# Mutating a minibinder against an Amycolatopsis three-helix bundle protein

The target is a three-helix bundle dimerization domain-containing protein from Amycolatopsis, possibly a single domain of it.

Target sequence: MTDAHTIGDISSGQLEGRLAALTDRLARSYPAVPPDTVIRLVLNESGRFTYARVRSFVHILVERAARKQLDQRLTRS

Starting binder sequence: SLISRIVKEGEPLDLVEYPEEGAYALRLKVKSSKGKPVIVEILWDDDGKVLGMAAFEDGKIYEFNTENLSLSEEDLRIIREKADEFNQ

Computed backbone of the complex, before any changes:
């Protein structure tokens, strides 16, 4: 029986699609960063939200964390 | 404003904190103008800036543009009051 906490949430497939789109955006926004580095960063950050109860915004949180790290990478050079 | 009415009228279902991100999410149940249940989710940061907002009605998801949307201090106070009742 599905409880009320699961109603109105996105699917795992929808989340995967949003994270893939995010990876593409970040790679284009940070062309000096190797694409593999962007991919691994997104995967690492997304793992922190595996068990989040409200999952609609995981891609937003991952983007914020990833951009912060990528910005820091560029300013240290 | 629409977000203030949602915060005032909504029944809290869940409050989630993302401490490393400085962000918070609230899930609310409200009724549409037609009396149907709508689940609303709002994400905001420590400054009250809304980072994301989505509504679920009839199995469909509607995402809102939150570019210049913030929760007022009154909105946050109401959320805190509802969260306290929800956690009892």
């Amino acid at each position: 029986m599905t409880d009320a906490h699961t109603i109105g949430d996105i699917s795992s497939g929808q989340l995967e699609g949003r994270l893939a789109a995010l990876t593409d955006r970040l790679a284009r926004s940070y062309p000096a960063v190797p694409p593999d580095t962007v991919i691994r960063l997104v995967l690492n950050e997304s793992g922190r939200f595996t068990y989040a109860r409200v999952r609609s915004f995981v891609h937003i949180l991952v983007e914020r964390a990833a951009r912060k790290q990528l910005d820091q990478r560029l300013t240290r050079s | 404003s629409l977000i203030s009415r949602i915060v005032k009228e909504g029944e809290p279902l869940d409050l989630v904190e993302y401490p490393e991100e400085g962000a918070y999410a609230l899930r609310l149940k409200v009724k549409s103008s037609k009396g149907k249940p709508v689940i609303v989710e709002i994400l905001w940061d420590d400054d009250g800036k809304v980072l994301g907002m989505a509504a679920f009605e009839d199995g469909k998801i509607y995402e809102f543009n939150t570019e210049n949307l913030s929760l007022s201090e009154e909105d946050l106070r109401i959320i805190r009051e509802k969260a306290d009742e929800f956690n009892q």

All structures and binding outcomes here are computed, and none is measured.

## Mutant 1: E41Y

E41Y is disfavored by the calculation. Glu41, on the binder's third strand, hydrogen bonds to target Ser56 and lies against Val54 and Phe57. Tyrosine removes a negative charge near target Asp9 and reaches the Gly8 backbone, but gives up the Ser56 bond. Binder Ala25 and Arg27 also lose contacts, suggesting that the ring disturbs its neighbors. The starting design remains the incumbent, the best so far.

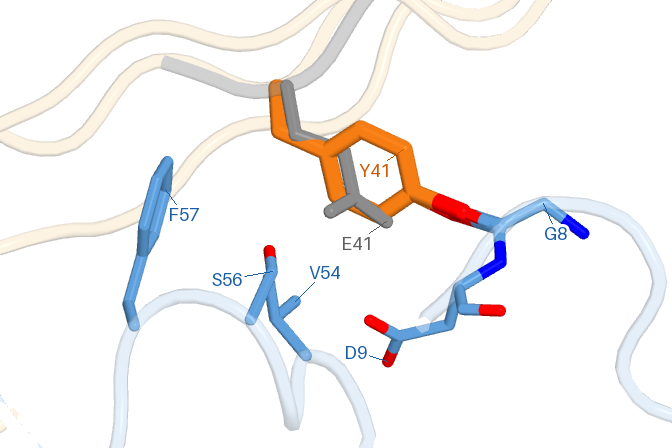
E41Y near target Gly8, Ser56 and Phe57, with the old side chain gray, the new one orange and target residues blue. In every panel, a dashed line is a polar contact in that particular model; some don't hold up in repeat predictions, and the text doesn't count them.

## Mutant 2: I61L

I61L is predicted to stabilize the complex. On the fifth strand, isoleucine only grazes target Ile10 and Arg18, and leucine is similarly distant from Gln14 and Arg18. The new packing is elsewhere, between binder Ile39 and target Ile7 and Gly8, so the benefit may be indirect. This mutant becomes the incumbent.

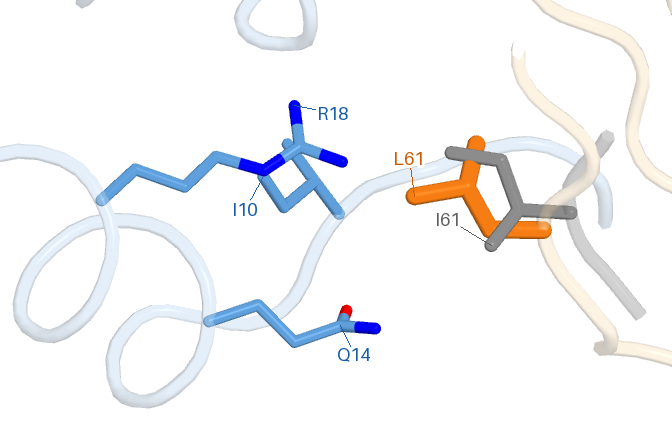
I61L with target Ile10, Gln14 and Arg18.

## Mutant 3: G52A

Predicted affinity is lower with G52A. The added methyl on the fourth strand meets target Phe57, which glycine scarcely reaches. However, binder Leu15 and Tyr18 lose hydrogen bonds to target Arg53 and Val54, and binder Val16 leaves that valine. Even a small addition here may shift the target away from the first strand. Gly52 stays.

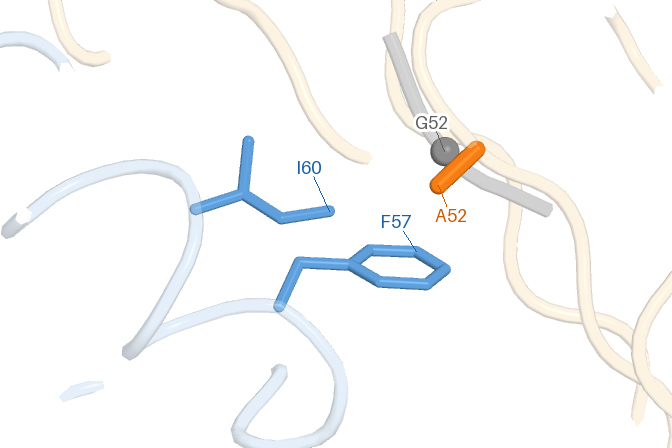
G52A with target Phe57 and Ile60.

## Mutant 4: R27L/A54W

The predicted effect of R27L/A54W is strongly negative. In the incumbent, Arg27 on the second strand hydrogen bonds to the backbone of target Arg53, and Ala54 on the fourth rests against target Phe57. The mutant cannot be placed reliably, so its contacts are unknown. Leucine's side chain cannot make that bond and tryptophan may be too bulky, but their effects are inseparable. Both are discarded.

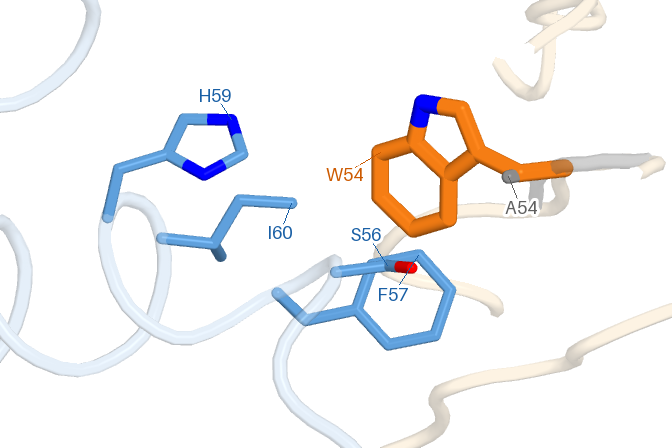
A54W, with the mutant overlaid on the earlier design's pose, near target Ser56, Phe57, His59 and Ile60.

## Mutant 5: E41D

E41D leaves predicted affinity about the same. The shorter acid keeps the hydrogen bond to target Ser56 and the packing against Val54 and Phe57. Binder Arg27 gains contact with target Gly8, while binder Leu15 and Val16 lose their hold on the target's Arg53–Val54 loop. Preserving both charge and hydrogen bond may explain the tolerance. The incumbent keeps Glu41.

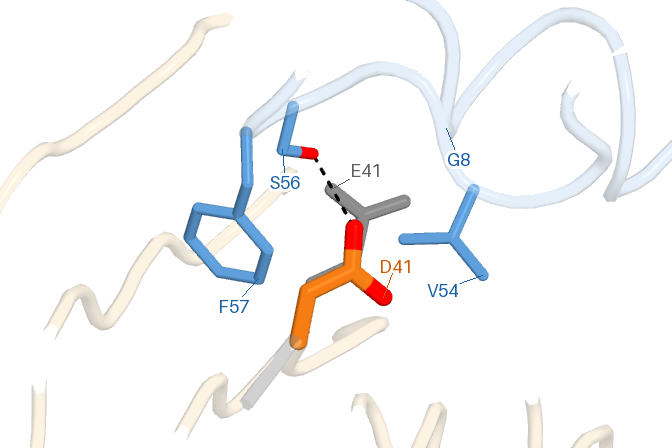
E41D with target Val54, Ser56 and Phe57.

## Mutant 6: A54V

The calculation favors A54V. Binder position 54 contacts target Phe57 both before and after, with no new partner. Valine's two extra carbons plausibly cover more of the aromatic ring, and its branched shape suits a strand. A54V joins I61L in the incumbent.

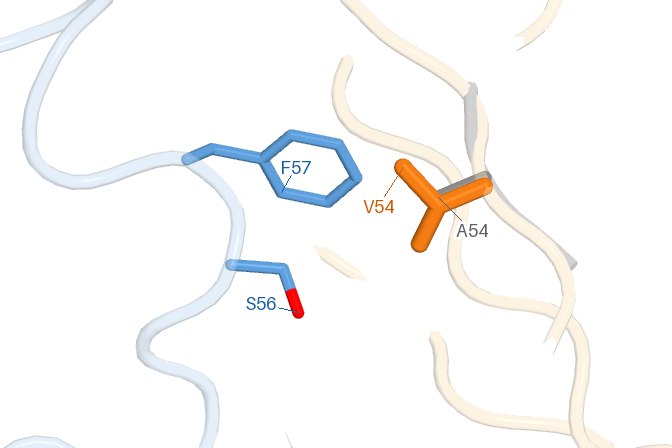
A54V with target Ser56 and Phe57.

## Mutant 7: R27D

R27D is predicted to destabilize the complex greatly. Aspartate loses arginine's hydrogen bond to the target Arg53 backbone and hardly reaches target Val54. Binder Leu15, Val16 and Ile39 shed contacts too, against one gain between binder Leu51 and target Ile60. A short acid cannot donate to a backbone carbonyl, and target Asp9 may repel it. Arg27 is retained.

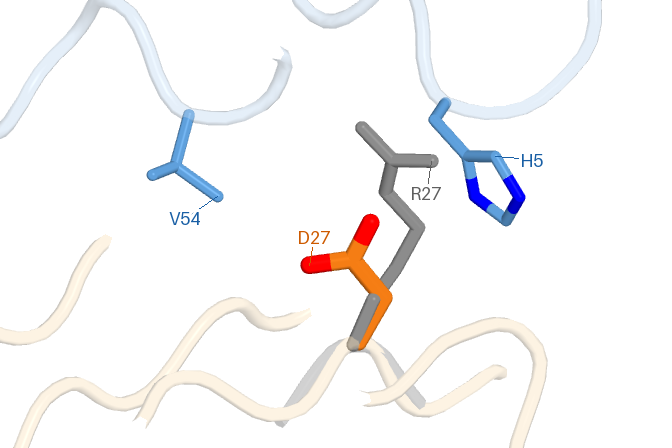
R27D, with the old binder overlaid on the new pose, near target His5 and Val54.

## Mutant 8: E41K

With E41K, predicted affinity is much lower. Lysine still lies against target Val54 and Phe57, but exchanges the Ser56 hydrogen bond for one to the Gly8 backbone, as tyrosine does. Binder Asp14, Leu15 and Ala25 lose contacts with the target's Arg53–Val54 loop. Reversing the charge near binder Arg27 may unsettle this region. The mutation is dropped.

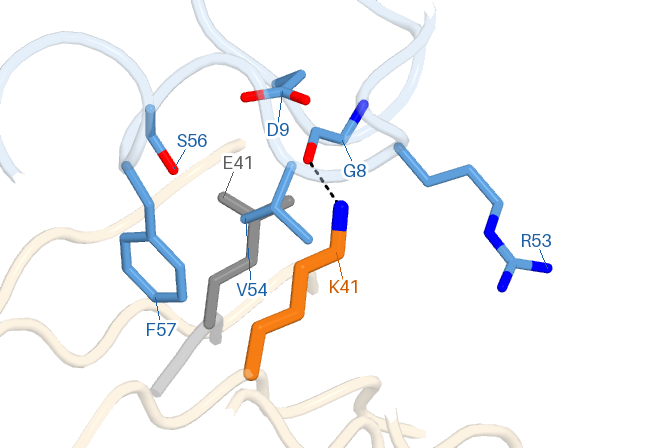
E41K with target Gly8, Asp9, Val54, Ser56 and Phe57.

## Mutant 9: L43F

L43F has a negative predicted effect. On the third strand, either side chain meets the hydrophobic patch of target Phe57, Ile60 and Leu61. The ring finds no additional partner, and binder Phe56 loses target Ile7. The contacts explain little, though leucine may simply fit the space better. Leu43 stays.

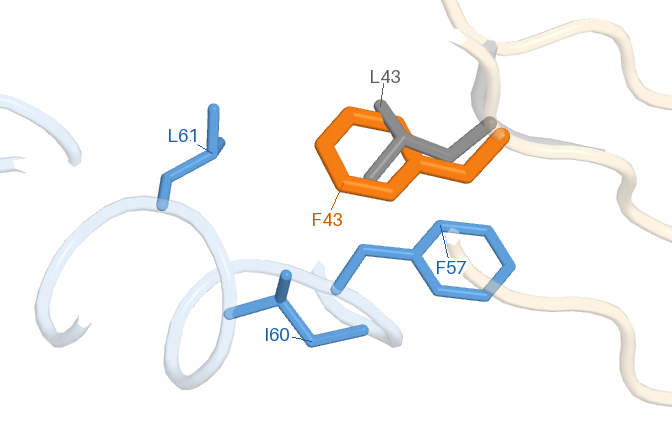
L43F with target Phe57, Ile60 and Leu61.

## Mutant 10: E41Q

E41Q is disfavored by the calculation. Glutamine keeps the hydrogen bond to target Ser56 and adds one to the Gly8 backbone, but leaves target Val54. Binder Ala25 shifts from that valine to Phe57, and binder Asp14 and Phe56 each lose some packing. Since aspartate is tolerated and this amide is not, the negative charge seems to matter beyond the Ser56 bond. The incumbent stands.

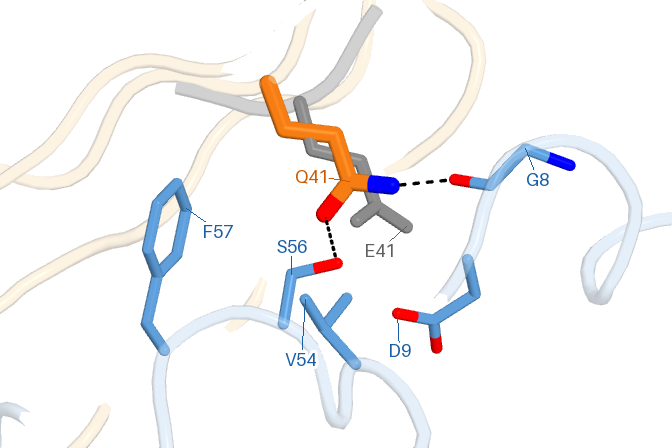
E41Q with target Gly8, Val54, Ser56 and Phe57.

## Mutant 11: F56N

F56N is predicted to destabilize the complex. Binder Phe56, on the fourth strand, spreads across the target loop from Ile7 to Ile10. Asparagine merely brushes Ile7 and Gly8. A small polar group probably cannot replace the broad face that the ring offers this loop, and Phe56 is kept.

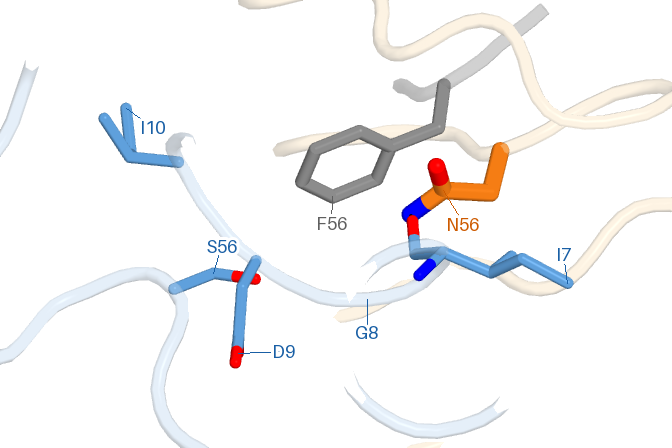
F56N with target Ile7, Gly8, Asp9 and Ile10.

## Mutant 12: L51I

The calculation is essentially indifferent to L51I. Both isomers lie against target Arg64 from the fourth strand, presumably offering it similar hydrocarbon surface. Binder Ala25 picks up target Phe57, while binder Glu41 loses target Val54. The incumbent retains Leu51.

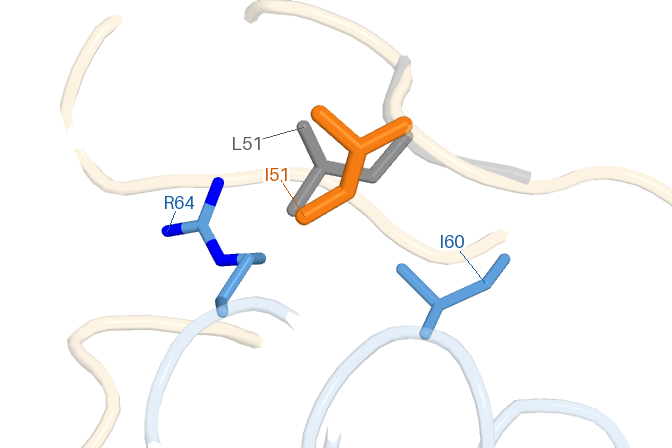
L51I with target Ile60 and Arg64.

## Mutant 13: L61K

For L61K, the predicted effect is about neutral. Binder Leu61 is only loosely near target Ile10, Gln14 and Arg18, and lysine just skims Ser56. Binder Val54 gains contact with target Ser56, while binder Leu15, Ile39 and Phe56 each lose an interaction. This peripheral position apparently need not be hydrophobic, and losing the Ile39–Gly8 contact weakens it as an explanation for mutant 2. Leucine stays.

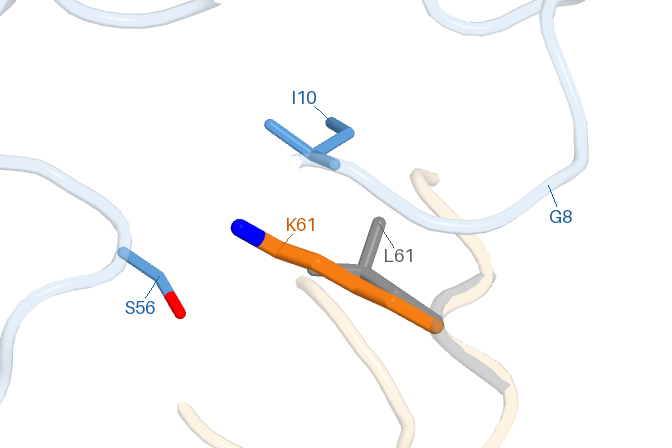
L61K, with the old binder overlaid on the new pose, near target Gly8, Ile10 and Ser56.

## Mutant 14: A25V

Predicted affinity hardly moves with A25V. From the second strand, valine keeps alanine's contact with target Val54 and extends to Phe57. Meanwhile, binder Asp14, Glu21 and Ile39 lose packing against target Arg53, Leu61 and Gly8, respectively. The gain and losses may cancel, and Ala25 remains.

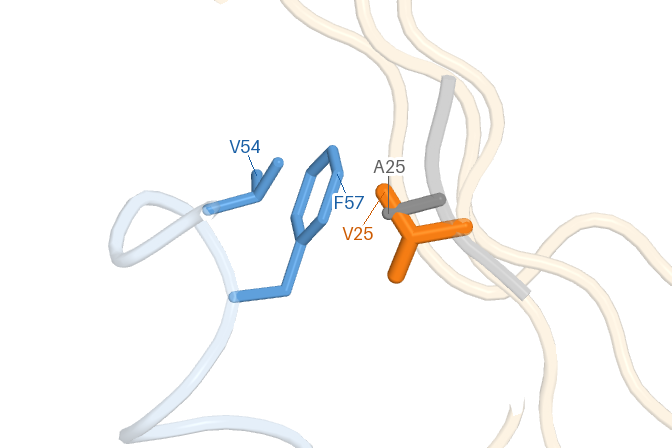
A25V with target Val54 and Phe57.

## Mutant 15: E41V

E41V lowers predicted affinity. Valine still touches target Phe57, but cannot hydrogen bond to Ser56 and falls short of target Val54. Binder Phe56 also loses target Ile7. Together with the earlier substitutions, this suggests that position 41 needs an acid despite its hydrophobic neighbors. Glu41 is kept.

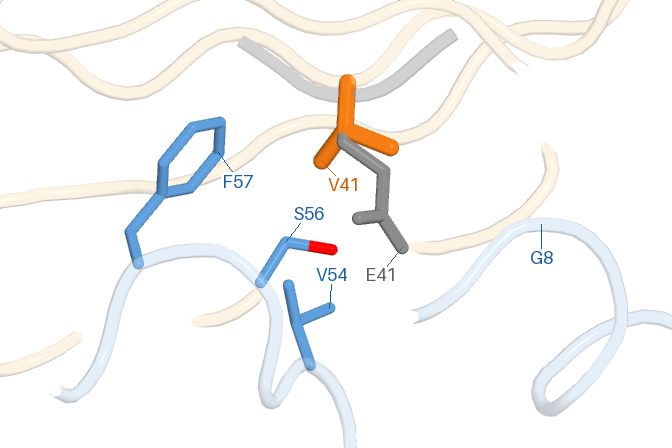
E41V with target Val54, Ser56 and Phe57.

## Mutant 16: L15F/E21D

L15F/E21D is predicted to stabilize the complex. Position 15, on the first strand, bonds to target Arg53 through its backbone with either side chain. In the following loop, Asp21 preserves glutamate's salt bridge to target Arg48, packing against Leu61 and backbone hydrogen bond to Arg64, but leaves Phe49. Binder Glu41 also leaves target Val54. These contacts do not explain the gain, and neither mutation can be credited alone. Both enter the incumbent.

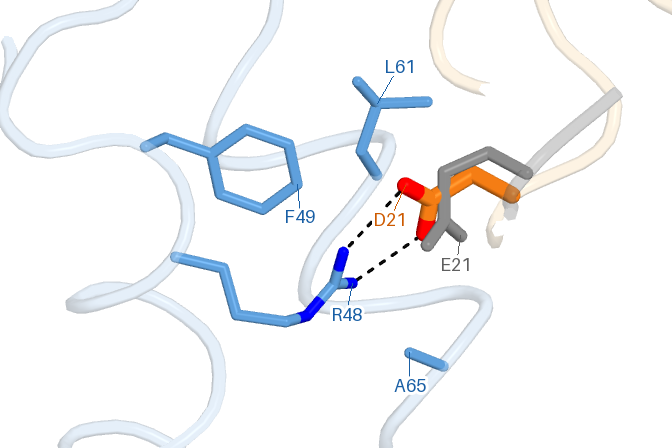
E21D with target Arg48, Phe49, Leu61 and Ala65.

## Mutant 17: P12V

P12V is predicted to make little difference to the complex. Neither proline nor valine at this first-strand position has a persistent contact with the target, which is consistent with the flat result. Pro12 remains.

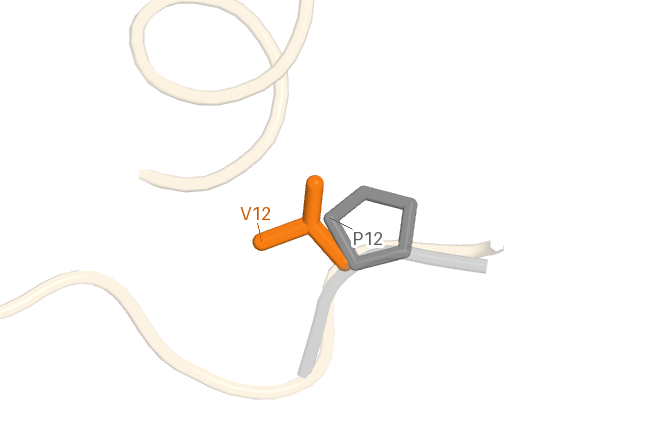
P12V, with no target residue near enough to be drawn.

## Mutant 18: D14E/R27Q

The calculation disfavors D14E/R27Q. On the first strand, Glu14 still lies against target Arg53 but lacks aspartate's salt bridge. Gln27 loses the hydrogen bond to the same residue's backbone and only grazes target Ile7, while binder Ala25 leaves target Val54. Giving up two polar links to Arg53 is a plausible cause, although the cost cannot be divided between the mutations. Neither is adopted.

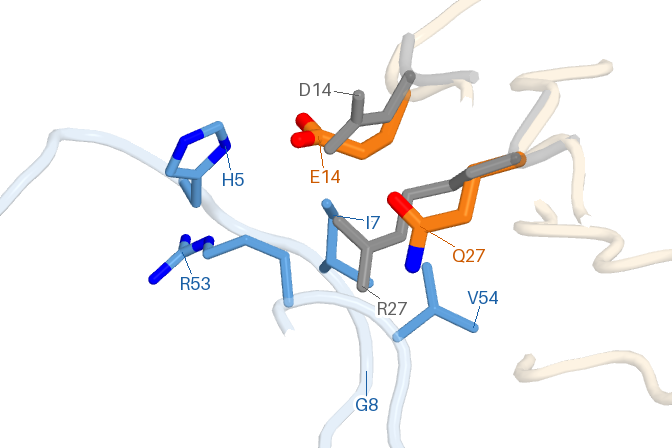
R27Q and D14E with target Ile7, Arg53 and Val54.

## Mutant 19: E20D

With E20D, predicted affinity is roughly unchanged. Glu20, in a binder loop, forms a salt bridge with target Arg48 that the shorter aspartate fails to keep. Binder Asp21 pairs with the same arginine, which may make this bridge dispensable. The incumbent keeps Glu20.

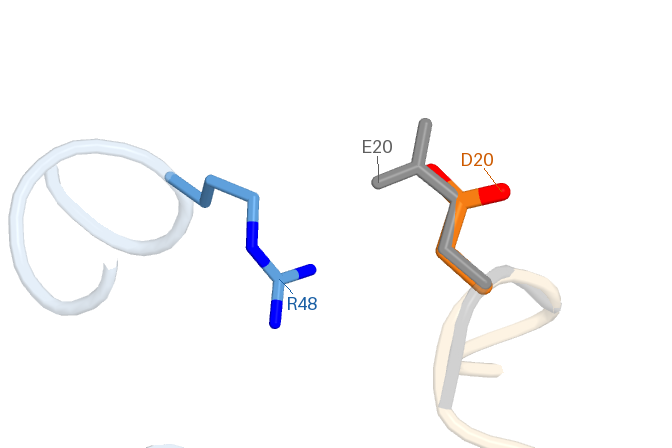
E20D with target Arg48.

## The final design

The best design is mutant 16, carrying L15F/E21D/A54V/I61L. Its predicted affinity is much higher than that of the starting binder, and its interface is modelled with confidence.

Final binder sequence: SLISRIVKEGEPLDFVEYPEDGAYALRLKVKSSKGKPVIVEILWDDDGKVLGMVAFEDGKLYEFNTENLSLSEEDLRIIREKADEFNQ

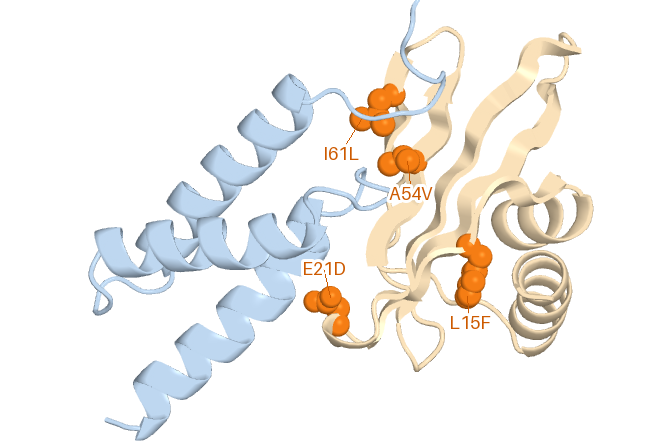
The final complex, with the target pale blue, the binder pale orange and side chains that differ from the start shown as orange spheres.

## What this target wants from a binder

The predictions favor compact hydrophobic side chains around target Phe57, Ile60 and Leu61. Binder Leu43 covers all three, and valine at binder position 54 is preferred to alanine. Extra bulk is no general remedy: Phe43 and Ala52 are disfavored, and Val25 brings no advantage. On the target's Ile7–Ile10 loop, the ring of binder Phe56 is preferred to a small amide, with Ile39 packing alongside.

At the target's Arg53–Val54 loop, the calculations favor keeping the polar network. It comprises binder Asp14's salt bridge, Phe15's backbone bond and the bonds from Tyr18 and Arg27 to the target backbone, with Val16 adding packing. Every mutant that replaces Arg27 fares worse, though only R27D tests it alone. Position 41 is best left acidic and bonded to target Ser56; aromatic, aliphatic, amide and especially positive replacements are disfavored.

The favored design also meets target Arg48 with binder Glu20 and Asp21, and target Arg18 with Glu63, although the Glu20 bridge appears expendable and Glu63 is untested. Phe15 and Asp21 are supported only as a pair. Binder positions 12 and 51 tolerate the substitutions tried, while position 61 prefers leucine to isoleucine and accepts lysine. Overall, the predictions favor modest changes in packing that leave the Arg53 and Ser56 interactions intact.